User: A lone tryptophan lies among many arginines at this site on bacterial 3'(2'),5'-bisphosphate nucleotidase CysQ. I have a 72-residue minibinder against it.

Target: MPSAAISKKNVGRAARRGRIAPKKTGAQEPVAMDAGLEREVEVARSAALAAGRILLRHYRRGSYKVGSKGYDNPVTTADLEADRTIKRMLTRAFPDYGWLSEETADTSDRLGRRRVWIVDPLDGTKEFIKGIPEFCVAIALVERGAPILGITYNPVKDEMFWAARGMGCHLNDDAVRVTRTRVLKRARVLASRSETARGEWEVYRGVLRVSPTGSVAYKLALVAGGKADATFSRTPKNEWDIAAGAALVTEAGGMMTDIRGRAMRFNQKRTVRSGMIASNGLLHQALVKAASIQTNGE

Starting binder: DEIERFLADLEEDLADLLRRQRRRRRRRGRRGRTPAARAWDRLTLRAFFRAAASELEYPLEEQAERRRRRRR

The two are predicted to dock like this:
């Protein structure tokens, strides 16, 4: 039996190691050398839960102050507290990994790191302020430009979507996958509430079944979890908004690209990406075409 | 007093976590009582306490750092 395969599932137990046959030359073949991402998942899950606790406390008590980072871009003291907590936990556990988040000043240090945490402590700040439970903590681990771990935690609904390379996608203790919808006309597509309020989705009336939903990170998780077929946006997105969702959608068997259907790389010098499409994969090419429909000036 | 407030908040958060776990188990019936569901609940509790330990360490280290800066 090849011992090189990662034959243990997440539920594998140390008690079975005593029956492992002697290893051949090259005992730590790539299939046997699964250093895995179990520790990264464990610590990131703890960080997401801690940040979620902070957000939920402020959300329920109304005990935060609201500021602004620019036009239509609010921030709260809850955001800042959650960011500090996640950063402390992750950087202490993994001092050699780089760091990028919405609420921490960026530096070039991360560009030379093999692995970088990319974090949004509160995606959906507008929804948070309005009392709409469509906001989440988003944590991604990126390796050489590729998201290899993603966690999106909605603390109000207690929904922890998580995925890591080779481990599939999960909602809490359930394995989840994207939908199997093949026909665009019947496709359920999640849209930005802000874009919808501006009328940017009217052009899709009669083509897509559009549902306004807050938080881009949450919409990506819902697609990964099979709760909708796709989501897309032409609005530029920061890496911290979408990196975790990219890992989730990929591990759930879906597809995520830029708005033109091309692969995206993360941990780039410029942290802004020009929109994105995430889908069950089966609809992806049709959605690339649908997203090319002109909505300029709306 | 800071520690007492921290412990009070922690107690409240733990009670909330346990209530949410019980509600989820009830909604899911048999699926909420599987070995996988129990393992998830245990991992969630472990994650909760790991976070709590980290939160306690940070204030102590920050206080010590402030003392060092003031004495320089």
């Amino acid at each position: 039996m090849p011992s090189a395969a990662i034959s243990k599932k997440n539920v594998g137990r140390a008690a079975r190691r005593g029956r492992i046959a002697p290893k051949k030359t090259g005992a730590q073949e790539p299939v046997a050398m699964d250093a895995g991402l179990e520790r990264e998942v464990e610590v990131a899950r703890s960080a997401a839960l801690a940040a979620g606790r902070i957000l939920l406390r402020h959300y329920r008590r109304g005990s935060y102050k609201v500021g602004s980072k620019g036009y239509d871009n609010p921030v709260t003291t809850a955001d800042l507290e959650a960011d500090r907590t996640i950063k402390r936990m992750l950087t202490r556990a993994f001092p050699d990994y780089g760091w990028l988040s919405e609420e921490t000043a960026d530096t070039s240090d991360r560009l030379g790191r093999r692995r970088v945490w990319i974090v949004d402590p509160l995606d959906g700040t507008k929804e948070f302020i309005k009392g709409i439970p469509e906001f989440c903590v988003a944590i991604a681990l990126v390796e050489r430009g590729a998201p290899i771990l993603g966690i999106t935690y909605n603390p109000v609904k207690d929904e922890m979507f998580w995925a890591a390379r080779g481990m599939g996608c999960h909602l809490n203790d359930d394995a989840v996958r994207v939908t199997r919808t093949r026909v665009l006309k019947r496709a359920r597509v999640l849209a930005s509430r802000s874009e919808t309020a501006r009328g940017e989705w009217e052009v899709y009336r009669g083509v897509l079944r559009v549902s306004p939903t807050g938080s881009v990170a949450y919409k990506l998780a819902l697609v990964a979890g099979g709760k909708a077929d796709a989501t897309f946006s032409r609005t530029p997105k920061n890496e911290w908004d979408i990196a975790a969702g990219a890992a989730l959608v990929t591990e759930a068997g879906g597809m995520m690209t830029d708005i033109r259907g091309r692969a995206m790389r993360f941990n780039q010098k410029r942290t802004v990406r020009s929109g994105m499409i995430a889908s069950n994969g089966l609809l992806h090419q049709a959605l690339v075409k649908a997203a090319s429909i002109q909505t300029n000036g709306e | 007093d800071e520690i007492e407030r921290f412990l009070a908040d922690l107690e409240e958060d733990l009670a909330d976590l346990l209530r949410r776990q019980r509600r989820r188990r009830r909604r899911r019936g048999r699926r909420g009582r599987t070995p996988a569901a129990r393992a998830w609940d245990r991992l969630t509790l472990r994650a909760f306490f790991r976070a709590a330990a980290s939160e306690l360490e940070y204030p102590l280290e920050e206080q010590a750092e402030r003392r060092r800066r003031r004495r320089r």

How should I read the effects of mutating the binder?

Advisor: Every structure and binding effect here is inferred by computation, not measured. Each variant is compared with the parent sequence, the best design so far.

User: Glu55, on the binder's second helix, grazes target Ala50 and Arg88. Does E55L reduce affinity?

Advisor: Yes, predicted affinity decreases. Leucine meets target Ile54, but binder Asp13 loses its salt bridge to target Arg53. An acid may suit these positive surroundings better.

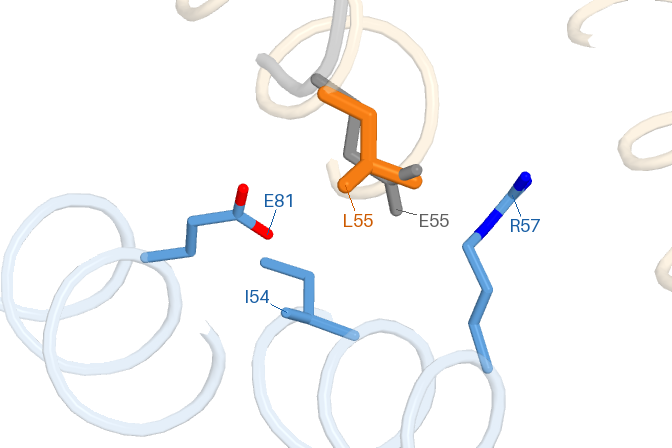
E55L near target Ile54, Arg57 and Glu81, with the parent overlaid on the new pose; old side chain gray, new orange, target blue. These views use one predicted model apiece and draw its polar contacts as dashes; the discussion ignores those that don't recur across predictions.

User: Binder Ser54 only brushes target Arg88 and Met89. Does S54E disrupt association?

Advisor: Yes, modelled association is disrupted. Glutamate reaches both and pairs with target Arg92, but binder Glu12 loses target Arg61. Charge may be unwelcome against the greasy methionine.

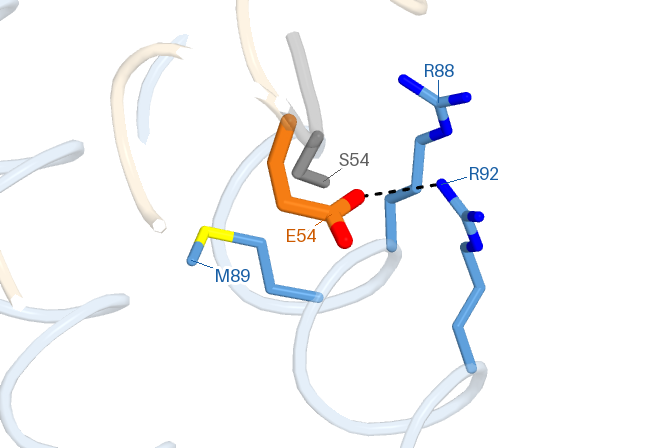
S54E with target Arg88, Met89 and Arg92.

User: Arg20, on the binder's first helix, rests against target Asp158, near the like-charged Arg60. Is binding enhanced by R20Y?

Advisor: No, predicted binding is greatly diminished, with no reliable pose. The positive charge beside Asp158 probably outweighs any repulsion from Arg60.

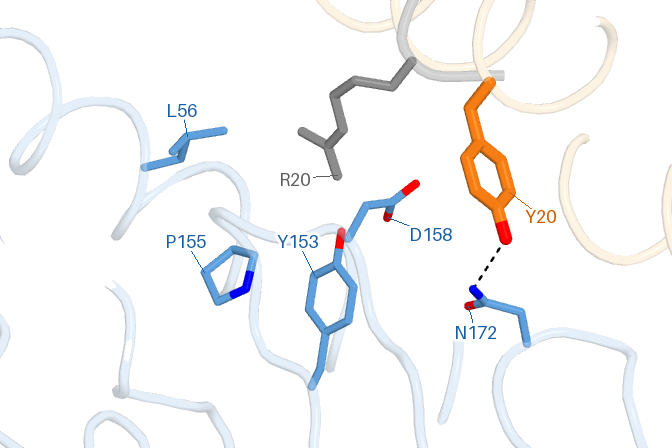
R20Y with target Leu56, Tyr153, Pro155, Asp158 and Asn172.

User: Binder Asp16 pairs with target Arg60, while binder Glu61 has no steady partner. Does D16N+E61D reduce affinity?

Advisor: Yes, computed affinity falls sharply, and the binder's placement becomes uncertain. Neutralizing Asp16 is a plausible cause, though it is not tested alone.

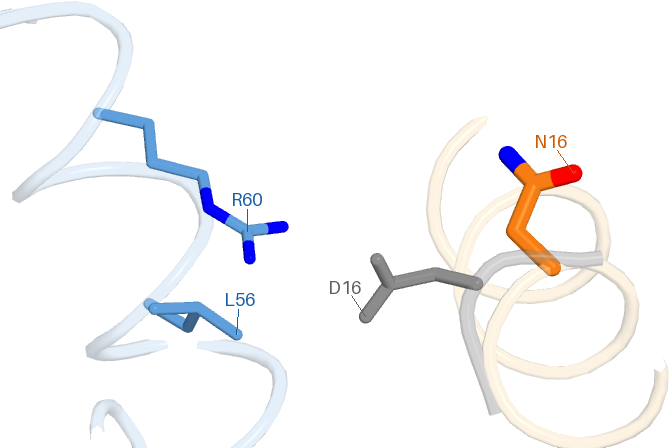
D16N, overlaid on the parent's pose, with target Leu56 and Arg60.

User: Binder Glu12 pairs with target Arg61, and Arg31 in the binder's loop with target Asp174. Does E12P+R31Q disrupt association?

Advisor: Yes, severely in the prediction, which settles on no clear pose. Both charges disappear and proline may kink the first helix, so either mutation could be responsible.

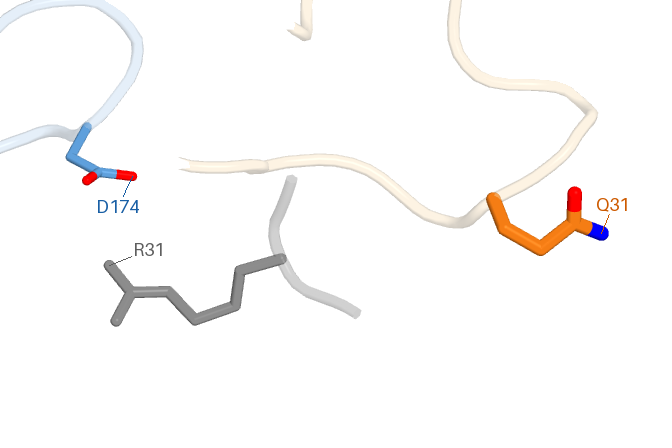
R31Q, overlaid on the parent's pose, with target Asp174.

User: Binder Ala37 and Leu43 skim target Asp173 and Arg45 respectively, and binder Tyr58 leans on target Arg88. Is binding enhanced by A37E+L43V+Y58W?

Advisor: No, expected binding is greatly diminished, without a dependable pose. Repulsion from Asp173, valine's weaker helix preference or tryptophan's bulk could each contribute.

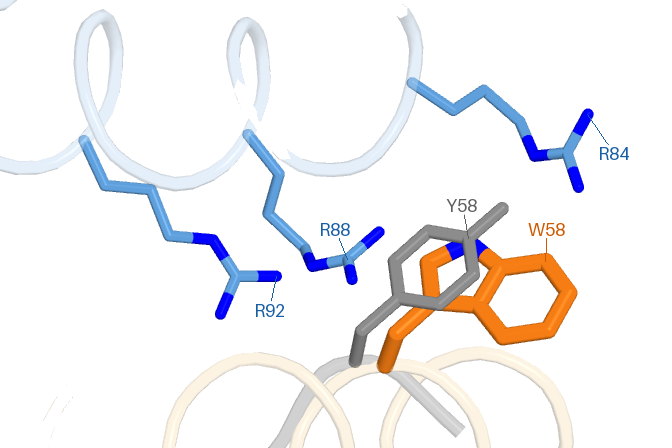
Y58W, overlaid on the parent's pose, with target Arg84, Arg88 and Arg92.

User: Binder Trp40 lies against target Arg45, Met160, Trp162, Asn172 and Asp173. Does W40Y+Y58F+E61A, which also changes that tyrosine and the unpartnered glutamate, reduce affinity?

Advisor: No, predicted affinity seems steady. Tyr40 keeps only target Asn172 and Asp173, hydrogen bonding to the former. Phe58 contacts target Arg84 and Arg88, Ala61 stays free, and binder Phe48 meets target Arg53. Gains may offset losses, and the parent stays.

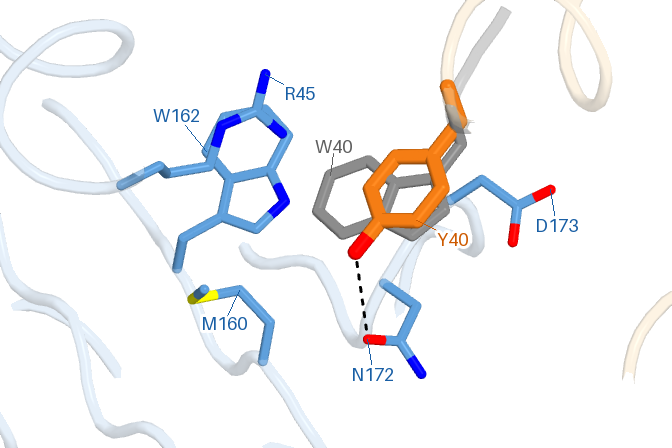
W40Y with target Arg45, Met160, Trp162, Asn172 and Asp173.

User: Binder Glu57 forms a salt bridge with target Arg92. Does E57R disrupt association?

Advisor: No, modelled association is about the same, so the parent stays. Arg57 faces a like charge, but new hydrogen bonds from binder Trp40 and Thr44 to target Arg45 may compensate.

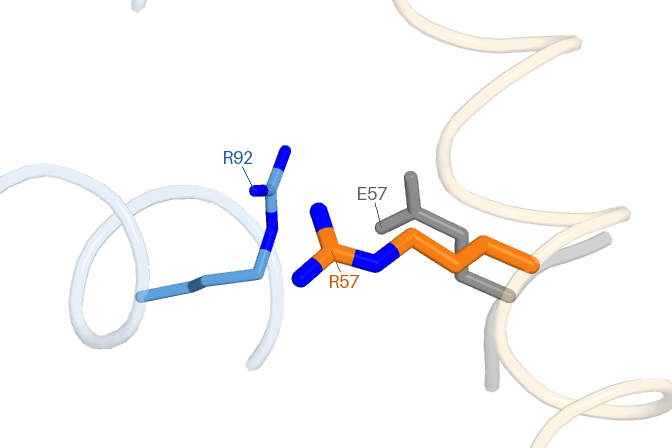
E57R with target Arg92.

User: Back to binder Asp16, paired with target Arg60, and Leu43, grazing target Arg45. Is binding enhanced by D16E+L43R?

Advisor: Yes, predicted binding is enhanced, and this becomes the parent sequence. Glu16 keeps the salt bridge, and binder Phe48 settles against target Arg53. Glutamate's reach and helix preference may help. Arg43 sits by the like-charged Arg45, so its contacts explain no gain.

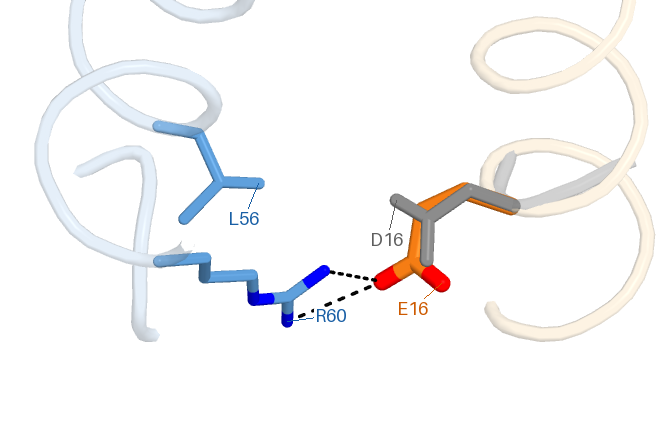
D16E with target Leu56 and Arg60.

User: Binder Glu11 has no steady contact, Trp40 covers the patch around target Trp162, and binder Ala51 touches target Ala50 and Met89. Does E11R+W40Y+A51G reduce affinity?

Advisor: No, computed affinity increases, and all three carry forward. Arg11 stays free, Tyr40 touches just target Asn172 and Asp173, and Gly51 makes a backbone hydrogen bond with target Ser46. Binder Glu57 gains target Arg88 and Tyr58 bonds to target Arg84's backbone, though Glu61 loses target Arg92. Smaller side chains may let the helix reseat, but no mutation can be singled out.

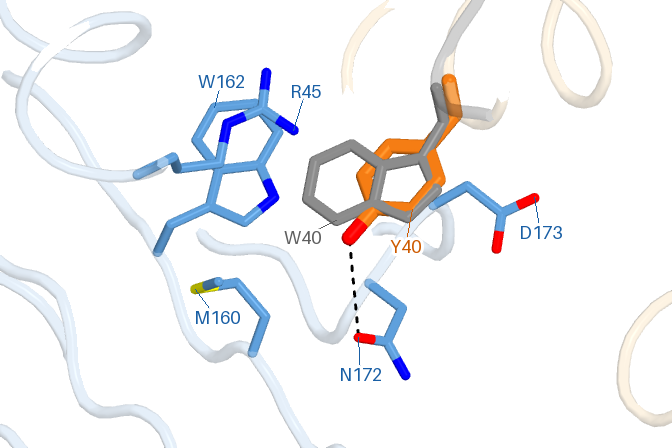
W40Y, with the parent overlaid on the new pose, beside target Arg45, Met160, Trp162, Asn172 and Asp173.

User: Binder Glu57 now pairs with both target Arg88 and Arg92. Does E57A disrupt association?

Advisor: Yes, predicted association is disrupted. Alanine reaches neither, binder Glu61 switches from Arg88 to Arg92, and Tyr58 loses its bond to target Arg84. The acid may matter more with two partners than it did when arginine replaced it.

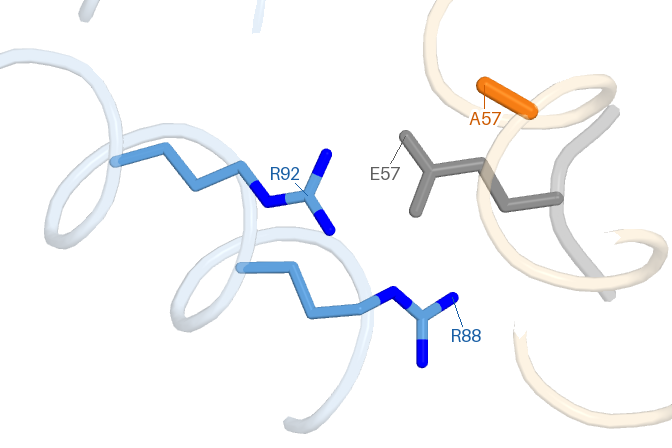
E57A with target Arg88 and Arg92.

User: Binder Arg20 now pairs with target Asp158 and bonds to the backbone of Pro155 and Val156. Binder Ala37 skims target Asp173, and Glu55 pairs with target Arg53. Is binding enhanced by R20M+A37N+E55S?

Advisor: No, modelled binding is greatly diminished, and no trustworthy pose emerges. This fits the earlier losses at positions 20 and 55, without separating the three effects.

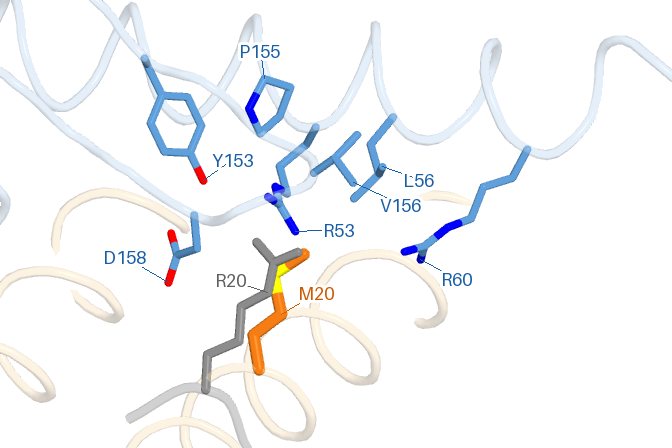
R20M with target Arg53, Leu56, Arg60, Tyr153, Pro155, Val156 and Asp158.

User: Binder Asp13 pairs with target Arg53 and Arg57, Tyr40 touches target Asn172 and Asp173, and Glu61 pairs with target Arg88. Does D13P+Y40R+E61Q reduce affinity?

Advisor: Yes, predicted affinity drops steeply, leaving the pose unresolved. Losing two acids and a ring while putting proline in a helix offers several possible causes.

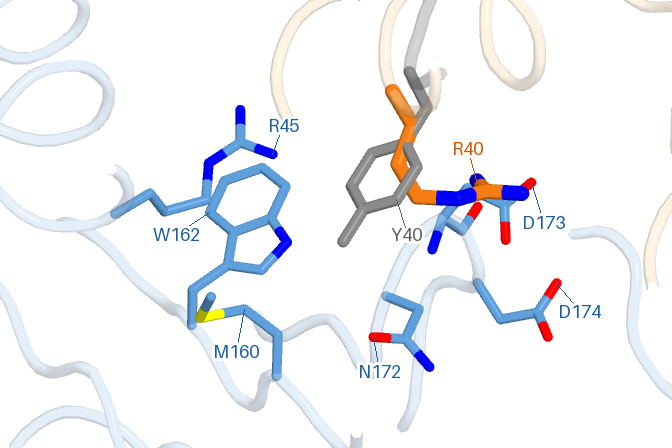
Y40R, overlaid on the parent's pose, with target Arg45, Met160, Trp162 and Asn172 through Asp174.

User: Binder Ser54 now sits against target Met89. Does S54V disrupt association?

Advisor: No, computed association is promoted, making this the parent sequence. Valine contacts target Arg88 as well as Met89, and binder Tyr40 gains target Arg45. A compact nonpolar group probably suits the methionine and the arginine's carbon chain better than serine or glutamate does.

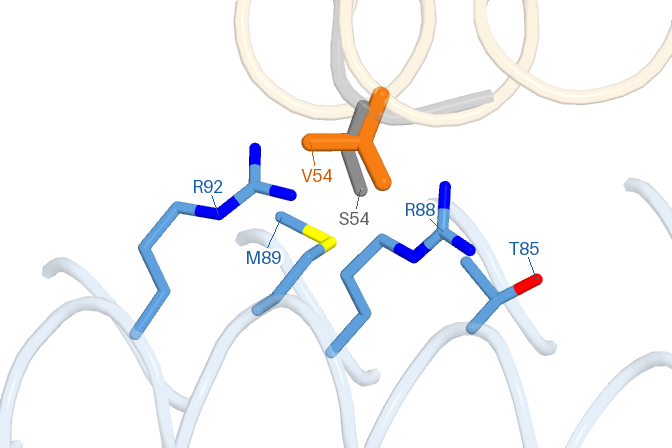
S54V with target Thr85, Arg88, Met89 and Arg92.

User: Binder Arg24 pairs with target Asp158. Binder Tyr58 nestles against target Arg84, Thr85 and Arg88, hydrogen bonding to the first two. Is binding enhanced by R24N+Y58W?

Advisor: No, predicted binding is diminished. Asn24 finds no steady partner, and Trp58 keeps the packing without the hydrogen bonds. Either loss could matter.

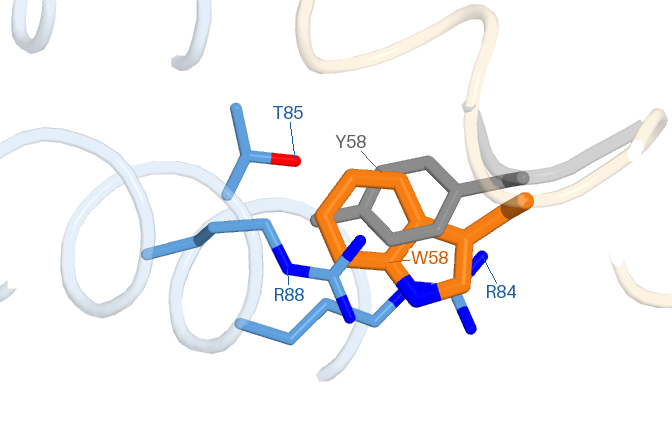
Y58W with target Arg84, Thr85 and Arg88.

User: Does E57W+Y58D, replacing that tyrosine and the binder glutamate between target Arg88 and Arg92, reduce affinity?

Advisor: Yes, expected affinity falls sharply. Trp57 only grazes Arg92. Asp58 takes over both salt bridges but gives up target Arg84 and Thr85, and binder Glu61 loses Arg88. Relocating the charge apparently cannot replace the original arrangement.

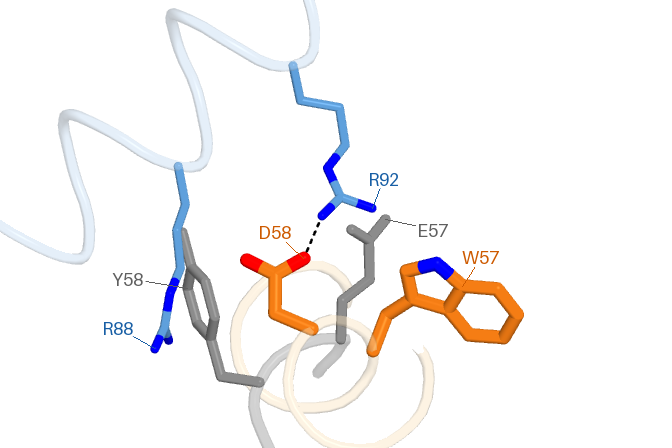
Y58D and E57W, with the parent overlaid on the new pose, beside target Arg88 and Arg92.

User: Binder Tyr40 touches target Arg45, Asn172 and Asp173, Val54 touches target Arg88 and Met89, and Tyr58 holds target Arg84, Thr85 and Arg88. Does Y40W+V54F+Y58M disrupt association?

Advisor: Yes, modelled association is strongly disrupted. Trp40 adds target Trp162 and Phe54 adds target Arg92, but Met58 loses the hydrogen bonds, and both it and binder Glu57 lose Arg88. Binder Arg24 also shifts from target Asp158 to Asp173. Extra bulk may displace the helix, though the mutations' effects are entangled.

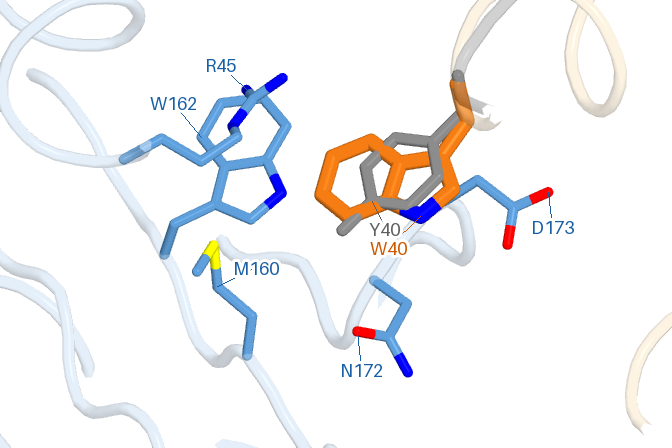
Y40W with target Arg45, Met160, Trp162, Asn172 and Asp173.

User: Which design is best overall?

Advisor: The one carrying E11R+D16E+W40Y+L43R+A51G+S54V, predicted to bind far better than the start, with a confidently modelled interface.

Final binder: DEIERFLADLREDLAELLRRQRRRRRRRGRRGRTPAARAYDRRTLRAFFRGAAVELEYPLEEQAERRRRRRR

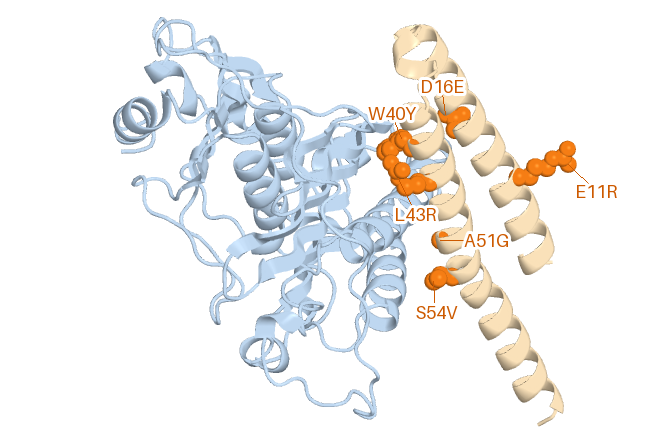
The final complex, target pale blue and binder pale orange, with side chains that differ from the start as orange spheres.

User: What does this target want from a binder?

Advisor: The predictions favor complementary charges around a little close packing. Binder acids at 9, 12, 13 and 16 meet target Arg53, Arg57, Arg60 and Arg61, while glutamates at 55, 57 and 61 meet target Arg53, Arg88 and Arg92. Binder arginines at 20, 24, 28 and 31 face target Asp158, Asp173 and Asp174, and Arg50 pairs with target Glu42.

For packing, they favor a compact nonpolar residue at 54 against target Met89 and a ring at 58, with tyrosine supplying hydrogen bonds. The best design also has aromatics at 40 and 48 and glycine at 51, although their individual contributions are untested.

They disfavor replacing Arg20, stripping the charge from 55 or 57, and putting an acid at 54. Less certainly, since these come with other mutations, they disfavor helical prolines and bulkier rings at 54 or 58.